The site on this Actinomycetes DUF4440 domain-containing protein posed a mixed chemical problem. A helical face, alternating small residues with polar ones, lay beside a largely hydrophobic stretch of strand, and a nanobody had to complement both at once. All structures and outcomes here were predicted by computation, and none was checked experimentally.

Target: MTTNLESDQAAVSAVPGQIVAAWAEQDGDAFARTFTPDGTMILPGVYRKGQDEIRTYMTAAFAGTLAHTRVTGAPIDLRFLTPDCALVITKGGVLAPGETEVPAERAIRATWVVVRRDDGWRLAAYQNSPVTEP

Starting nanobody: QVQLQESGGGLVQAGGSLRLSCAASGNTSNINIMGWYRQAPGKEREFVASIWGEVVTLYADSVKGRFTISRDNAKNTVYLQMNSLKPEDTAVYYCAVSAFNPYRPGSYTRYWGQGTQVTVSS

Computed backbone of the complex, before any changes:
């Protein structure tokens, strides 16, 4: 039924949107709740597994190095690997206070693994990489 | 609330082209997906095409290769370019958008336009 695929696209697209919104509020709890209970987050130099580790890391980051920042990510690809598993690719990055565009040297591409669970679609794995080589 | 206004419908000969537009206004900050549905007389409303961001598209099989969806995020406007039109494409075309709820994971609201008639004569 075409309504399942189309409605699933809408639900999947909400997951990156919720991360952006949690970041804008500097809210580590909301950020972590977007993940599955055993979800993983990989950033340069960082690996965190599970909502508790992700919350702790992001709460500290929002109090320090990521204070007053925002994040952006425009979708560039979406594929359903199974009816319950989607792979999303985005391009974006962290916006410093006052920035409206991510500078090219700080741009990232990210892979989001989004899965269907009993309580909705959740982020099972996030990983990013710089667009440009160091 | 989001209001949607479609335009660009009309009467066209088979093989012809039309371009539909839909502008969103009101509280548009959380709109992720914009798209098009259609309903022919006596049939249920069916999905035609959707776009997430400006490049992530999905098409119904019946329109692939003939229809192209695009979006201008700065204008909150989605477009449907319809080429090689067939009589079976005759329908009321509805614009739809999905806006996510930032406080509830996986939650979204769908908003609908009033529809624009497309008639393809043989």
């Amino acid at each position: 039924m075409t309504t399942n695929l189309e409605s699933d696209q809408a639900a999947v697209s909400a997951v990156p949107g919720q991360i952006v919104a949690a970041w804008a509020e500097q809210d580590g709890d909301a950020f972590a709740r977007t993940f599955t209970p055993d979800g993983t987050m990989i950033l340069p130099g960082v690996y965190r597994k599970g909502q508790d580790e992700i919350r702790t890391y992001m709460t500290a980051a929002f109090a320090g190095t990521l204070a007053h920042t925002r994040v952006t990510g425009a979708p560039i690809d979406l594929r359903f690997l199974t009816p319950d598993c989607a792979l999303v690719i985005t391009k974006g990055g962290v916006l410093a206070p006052g920035e409206t565009e991510v500078p090219a040297e700080r741009a990232i591409r990210a892979t989001w693994v989004v899965v269907r669970r009993d309580d909705g679609w959740r982020l099972a794995a996030y990983q990013n990489s710089p667009v440009t080589e160091p | 609330q989001v209001q949607l206004q479609e335009s660009g419908g009309g009467l066209v000969q088979a093989g012809g082209s039309l371009r539909l537009s839909c502008a969103a206004s009101g509280n548009t900050s959380n709109i992720n997906i914009m798209g098009w549905y259609r309903q022919a007389p006596g049939k249920e409303r069916e999905f035609v095409a959707s776009i997430w961001g400006e490049v992530v598209t999905l098409y119904a099989d019946s329109v692939k290769g003939r229809f192209t969806i695009s979006r201008d995020n700065a204008k909150n406007t989605v477009y449907l370019q319809m080429n090689s039109l067939k009589p079976e494409d005759t329908a009321v075309y509805y614009c739809a958008v999905s806006a996510f709820n930032p406080y509830r994971p996986g939650s979204y609201t769908r908003y609908w336009g009033q529809g624009t008639q497309v008639t393809v004569s043989s």

Residues are numbered sequentially along each chain, without an antibody numbering scheme. Every mutation was in the binder and was judged against the parent sequence, the best design up to that point.

## Step 1: F100Q

F100Q replaced a CDR3 ring that lay on target A14, G17 and Q18. The variant was predicted to bind the target less well than the parent sequence. Glutamine touched only G17, so reduced coverage of the helix was the likely cost in this background.

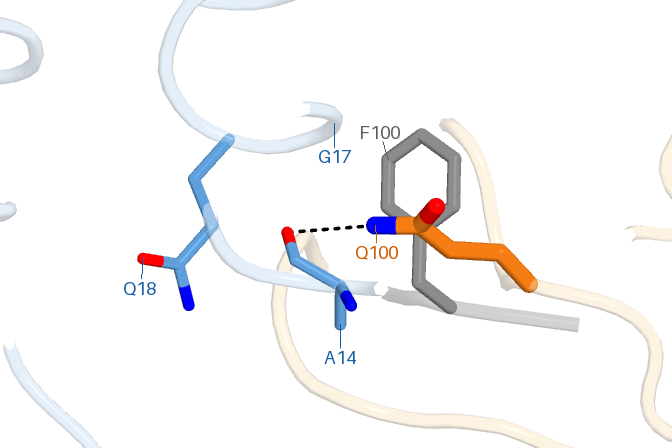
F100Q near target A14, G17 and Q18, with the old side chain gray, the new one orange and the target blue. Only one of the repeated predictions is pictured each time, with dashes for its possible hydrogen bonds; the discussion ignores those that don't recur across predictions.

## Step 2: S98G/F100N/G106T

Returning to the start, S98G/F100N/G106T changed the same ring, a serine grazing target A10, and a glycine whose backbone hydrogen-bonded to target Q18. The predicted result was a weaker hit. The pose shifted, N100 only brushed target A14, and T106 rested against Q18 without the hydrogen bond. No single loss could be blamed.

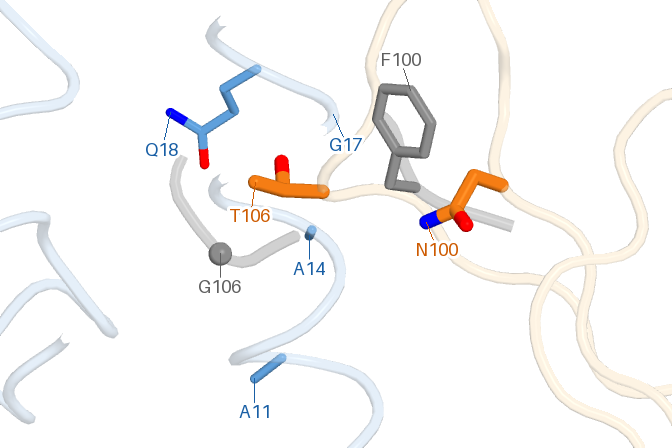
F100N and G106T beside target A14, G17 and Q18.

## Step 3: I33H/V56H/R110H

In I33H/V56H/R110H, I33 had contacted target Q9, A10 and S13, V56 had covered target P75 through L78, and R110 had formed a salt bridge with target E6. These histidines were expected to make binding far weaker. No reliable pose emerged. Mostly neutral, polar rings plausibly replaced both aliphatic packing and a positive charge poorly.

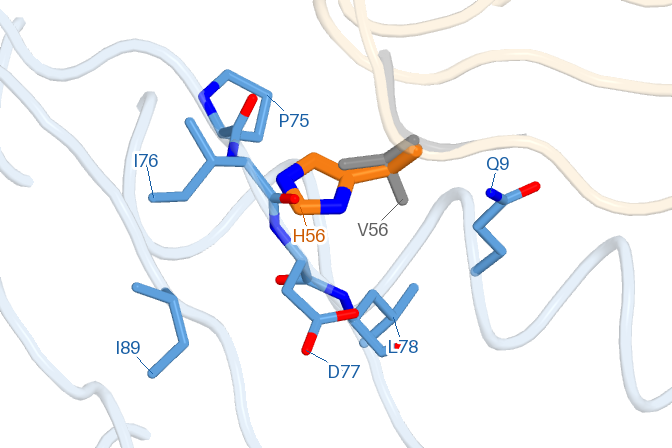
V56H overlaid on the parent's pose, near target P75 through L78.

## Step 4: V56I/F100Q/Y108V

V56I/F100Q/Y108V altered the valine on the target strand, the ring on the target helix, and a tyrosine against target A10 and A11. Predicted affinity improved, making this the parent sequence. I56 kept valine's partners, Q100 hydrogen-bonded to the backbone of target A14, and V108 made only glancing contact. Since F100Q alone had lost ground, its companions probably compensated for it or changed how it sat.

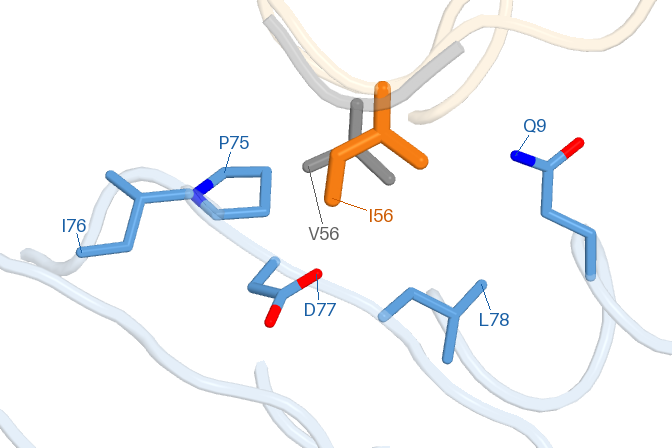
V56I against target P75, I76, D77 and L78.

## Step 5: V55T

V55T put a hydroxyl in place of a methyl on the CDR2 residue touching target I76. The predicted outcome was a large loss of affinity. Threonine hydrogen-bonded to the backbone of target P75 but gave up I76, suggesting that the hydrophobic contact was worth more than the new bond.

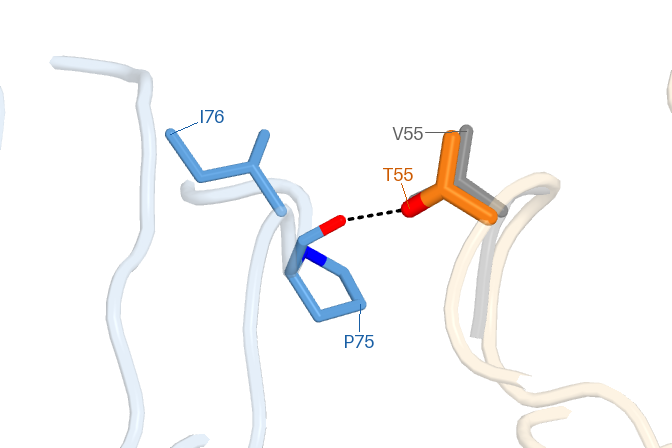
V55T beside target P75 and I76.

## Step 6: I56Y

I56Y introduced an aromatic ring where isoleucine covered target P75 through L78. The change seemed to hurt predicted binding badly. The model found no convincing pose, perhaps because tyrosine was too bulky for the space against the strand.

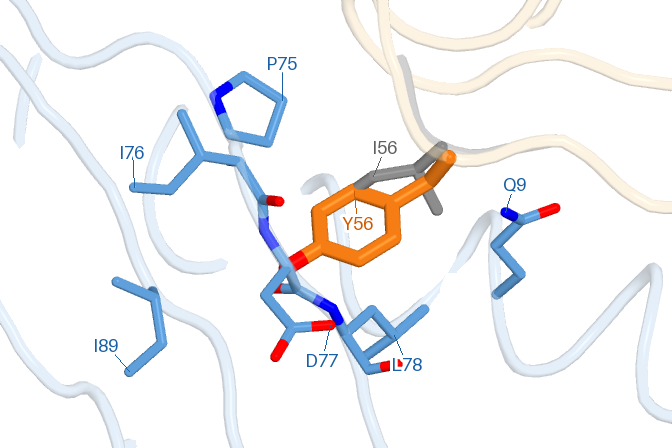
I56Y superimposed on the parent's pose, near target P75 through L78.

## Step 7: I56M/R110Y

I56M/R110Y changed that strand contact along with the arginine paired with target E6. The variant was modelled as a far worse binder, with no dependable pose. Tyrosine could not supply the charge, and flexible methionine may have fitted poorly, but their effects were not separated.

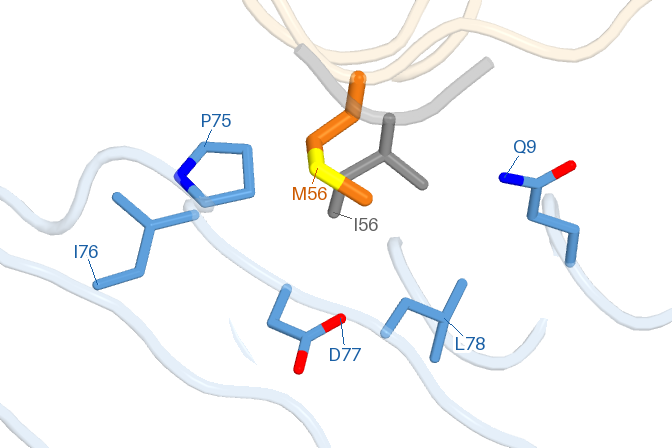
I56M near target P75 through L78.

## Step 8: I56N/S98F

I56N/S98F made the strand contact polar and enlarged the serine grazing target A10. This gave a much weaker predicted hit whose placement was uncertain. Either an amide on hydrophobic surface or a crowded ring could have been responsible.

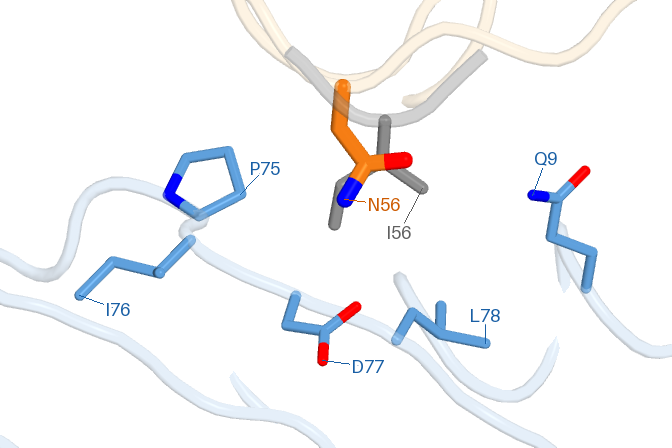
I56N near target P75 through L78.

## Step 9: I56L

I56L exchanged the isoleucine on target P75 through L78 for its isomer. Binding was expected to weaken. Leucine retained P75, I76 and D77 but lost L78. With size unchanged, shape was the likely cause: isoleucine and valine branch at the beta carbon, whereas leucine branches farther out.

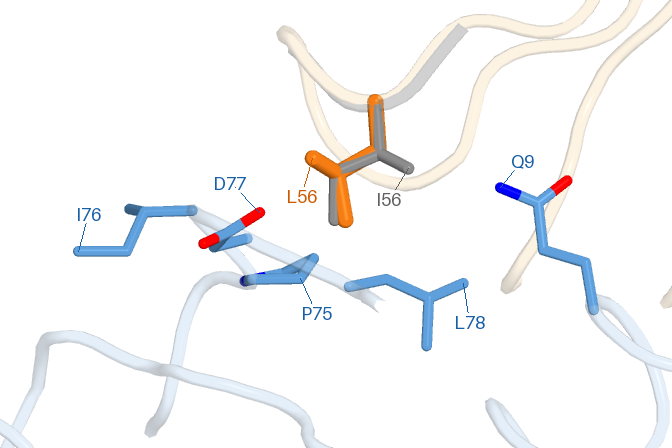
I56L against target P75 through L78.

## Step 10: S50R/V55R/V108A

S50R/V55R/V108A replaced a serine hydrogen-bonded to target Q9, the valine on target I76, and a valine skimming target A10 and A14. Predicted affinity diminished sharply, and no pose was trustworthy. Long, charged arginines may have overfilled these close contacts, although no mutation was isolated.

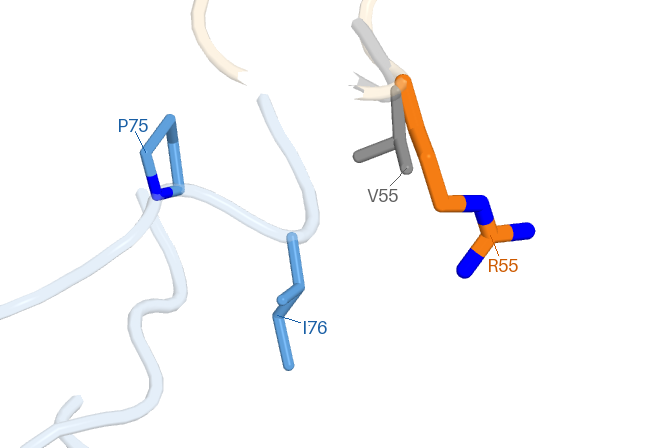
V55R overlaid on the parent's pose, beside target P75 and I76.

## Step 11: Q100M

Q100M removed the amide that bonded to the backbone of target A14 from a side chain also touching target G17. The prediction was a loss of affinity. Methionine contacted A14, G17 and Q18 but lacked the hydrogen bond, which in this background apparently outweighed broader packing.

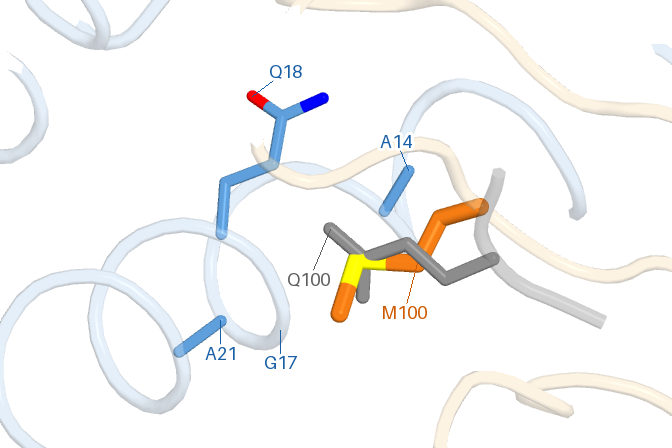
Q100M near target A14, G17 and Q18.

## Step 12: N32G

N32G deleted a CDR1 side chain that hydrogen-bonded to and rested on target S13. The change appeared to hurt modelled binding. Glycine made no lasting contact, and binder Q100 also lost its bond to target A14, so N32 may have steadied its neighbours.

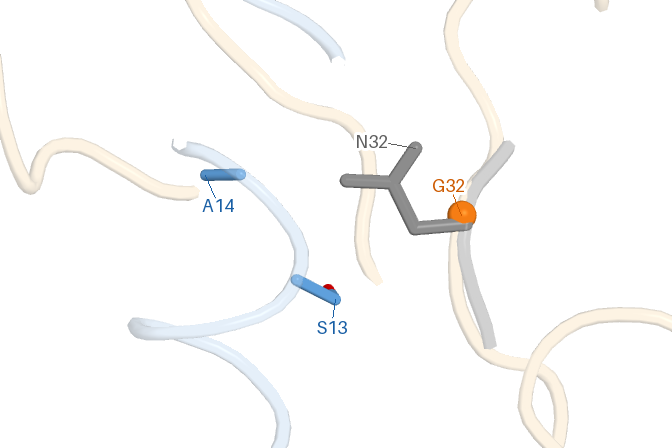
N32G beside target S13 and A14.

## Step 13: S98I/Y103R

S98I/Y103R changed the serine grazing target A10 and a tyrosine with no persistent target contact. The variant was predicted to be a better binder and became the parent sequence. I98 packed against A10, binder Y37 regained packing with target E6, and R103 stayed clear of the target. Covering alanine's methyl offered a plausible explanation, but an indirect contribution from R103 remained possible.

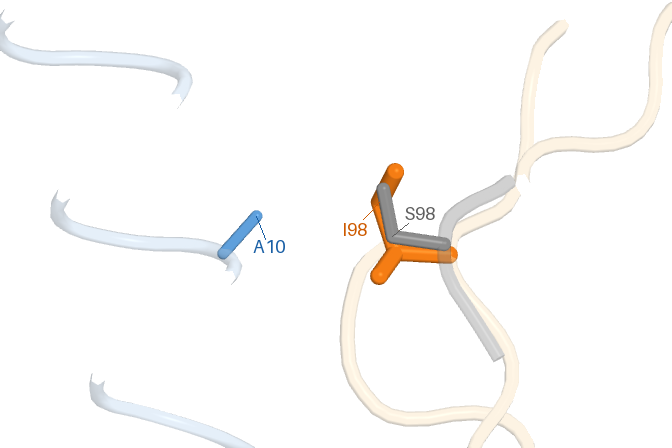
S98I beside target A10.

## Step 14: G106L

G106L added a side chain to a CDR3 position that by then only brushed target A14 and Q18. It produced a stronger predicted hit and was carried forward. Leucine reached target V15, Q18, T34 and R122, while its backbone hydrogen-bonded to Q18. It probably buried surface that glycine had left open, since even polar residues offer carbon atoms to pack against.

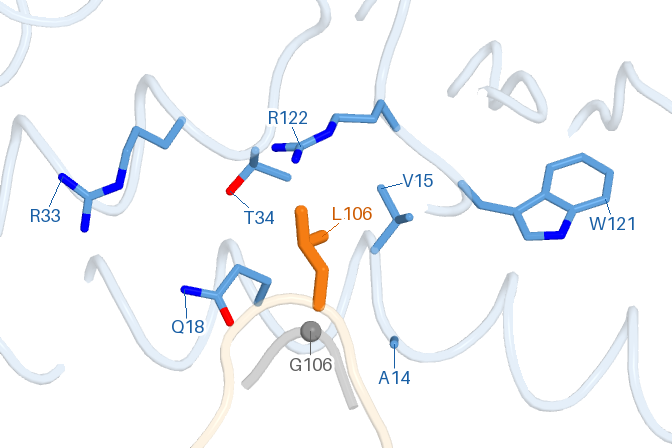
G106L among target V15, Q18, T34 and R122.

## Step 15: I33Y/L58D

I33Y/L58D altered the isoleucine on target Q9, A10 and S13 and a leucine on target L5 and E6. The pair was expected to weaken binding greatly, and no credible pose was found. Aspartate may have repelled E6, or tyrosine may have crowded the helix.

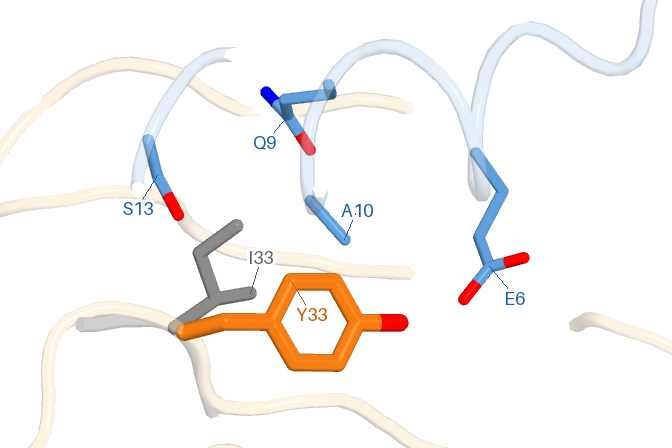
I33Y superimposed on the parent's pose, near target Q9, A10 and S13.

## Step 16: N32L/L106G

N32L/L106G replaced the asparagine bonded to target S13 and the leucine spanning target V15, Q18, T34 and R122. Predicted affinity fell. L32 touched S13 without hydrogen bonding, and G106 merely skimmed target A14 and Q18. Both losses agreed with the earlier single mutations at these positions.

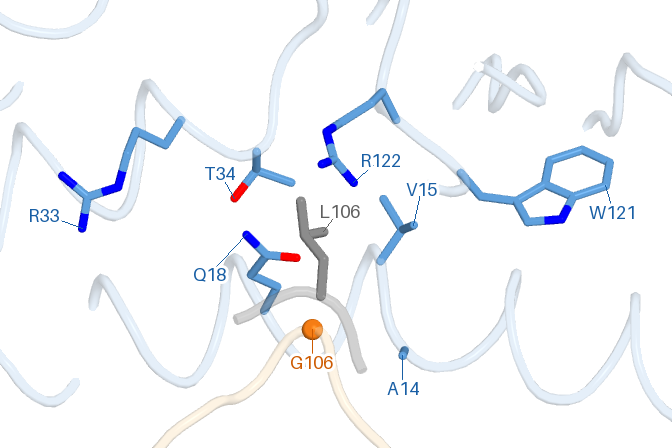
L106G near target V15, Q18, T34 and R122.

## Step 17: I56L/L58Y

I56L/L58Y changed the CDR2 residues covering the target strand and target L5 and E6. A large loss of affinity was predicted, with no settled pose. Because I56L alone had cost less, tyrosine probably added to the damage, perhaps through its bulk.

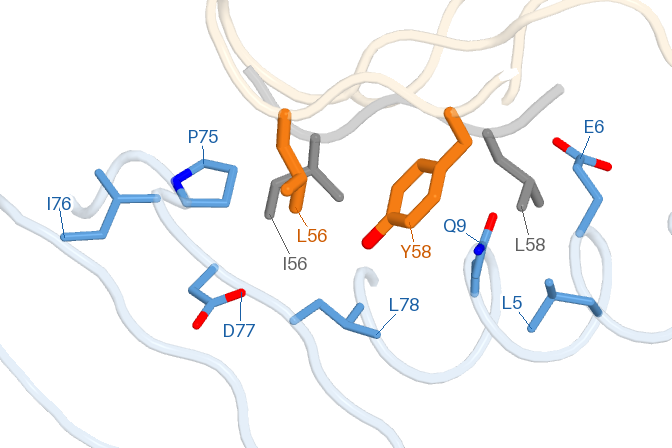
I56L and L58Y near target L5, E6 and P75 through L78.

## Step 18: G53I/L58G/L106V

G53I/L58G/L106V changed a glycine grazing target P75, the leucine on target L5 and E6, and the leucine reaching target V15 and T34. The combination seemed to hurt predicted binding severely. Without a reliable pose, crowding at position 53 could not be distinguished from lost packing at the others.

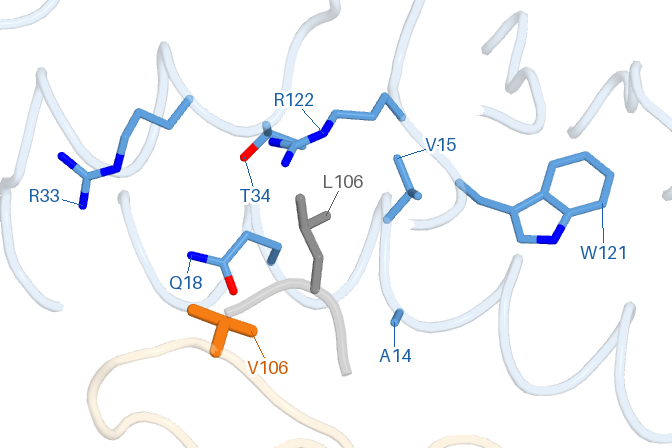
L106V overlaid on the parent's pose, near target V15, Q18, T34 and R122.

## What the predictions favored

The best design came from step 14 and carried V56I/S98I/F100Q/Y103R/G106L/Y108V. It was predicted to bind far better than the start, with a confidently modelled interface.

Final nanobody: QVQLQESGGGLVQAGGSLRLSCAASGNTSNINIMGWYRQAPGKEREFVASIWGEVITLYADSVKGRFTISRDNAKNTVYLQMNSLKPEDTAVYYCAVIAQNPRRPLSVTRYWGQGTQVTVSS

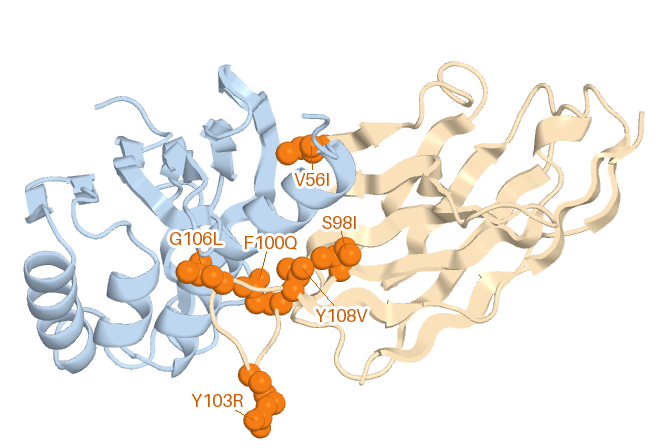
The final complex, with the target pale blue, the binder pale orange and side chains differing from the start as orange spheres.

Against the target strand, the predictions favored compact, beta-branched hydrophobes: valine at binder position 55 and isoleucine or valine at 56. Binder W52, never mutated, bridged strand and helix. Along the helical surface, they favored leucine at 106 and, less certainly, isoleucine at 98, while retaining I33 and L58.

Polar binder residues were favored where they had specific partners: N32 with target S13, and Q100, once its accompanying mutations were present, with the backbone of target A14. Binder S50 bonded to target Q9, and Y37 and R110 engaged target E6, although none was tested alone.

The predictions argued against polarity at binder position 55, bulk or altered branching at 56, and removing the side chain at 32 or 106. Variants that replaced I33, L58 or R110 also fared badly, though always alongside other mutations.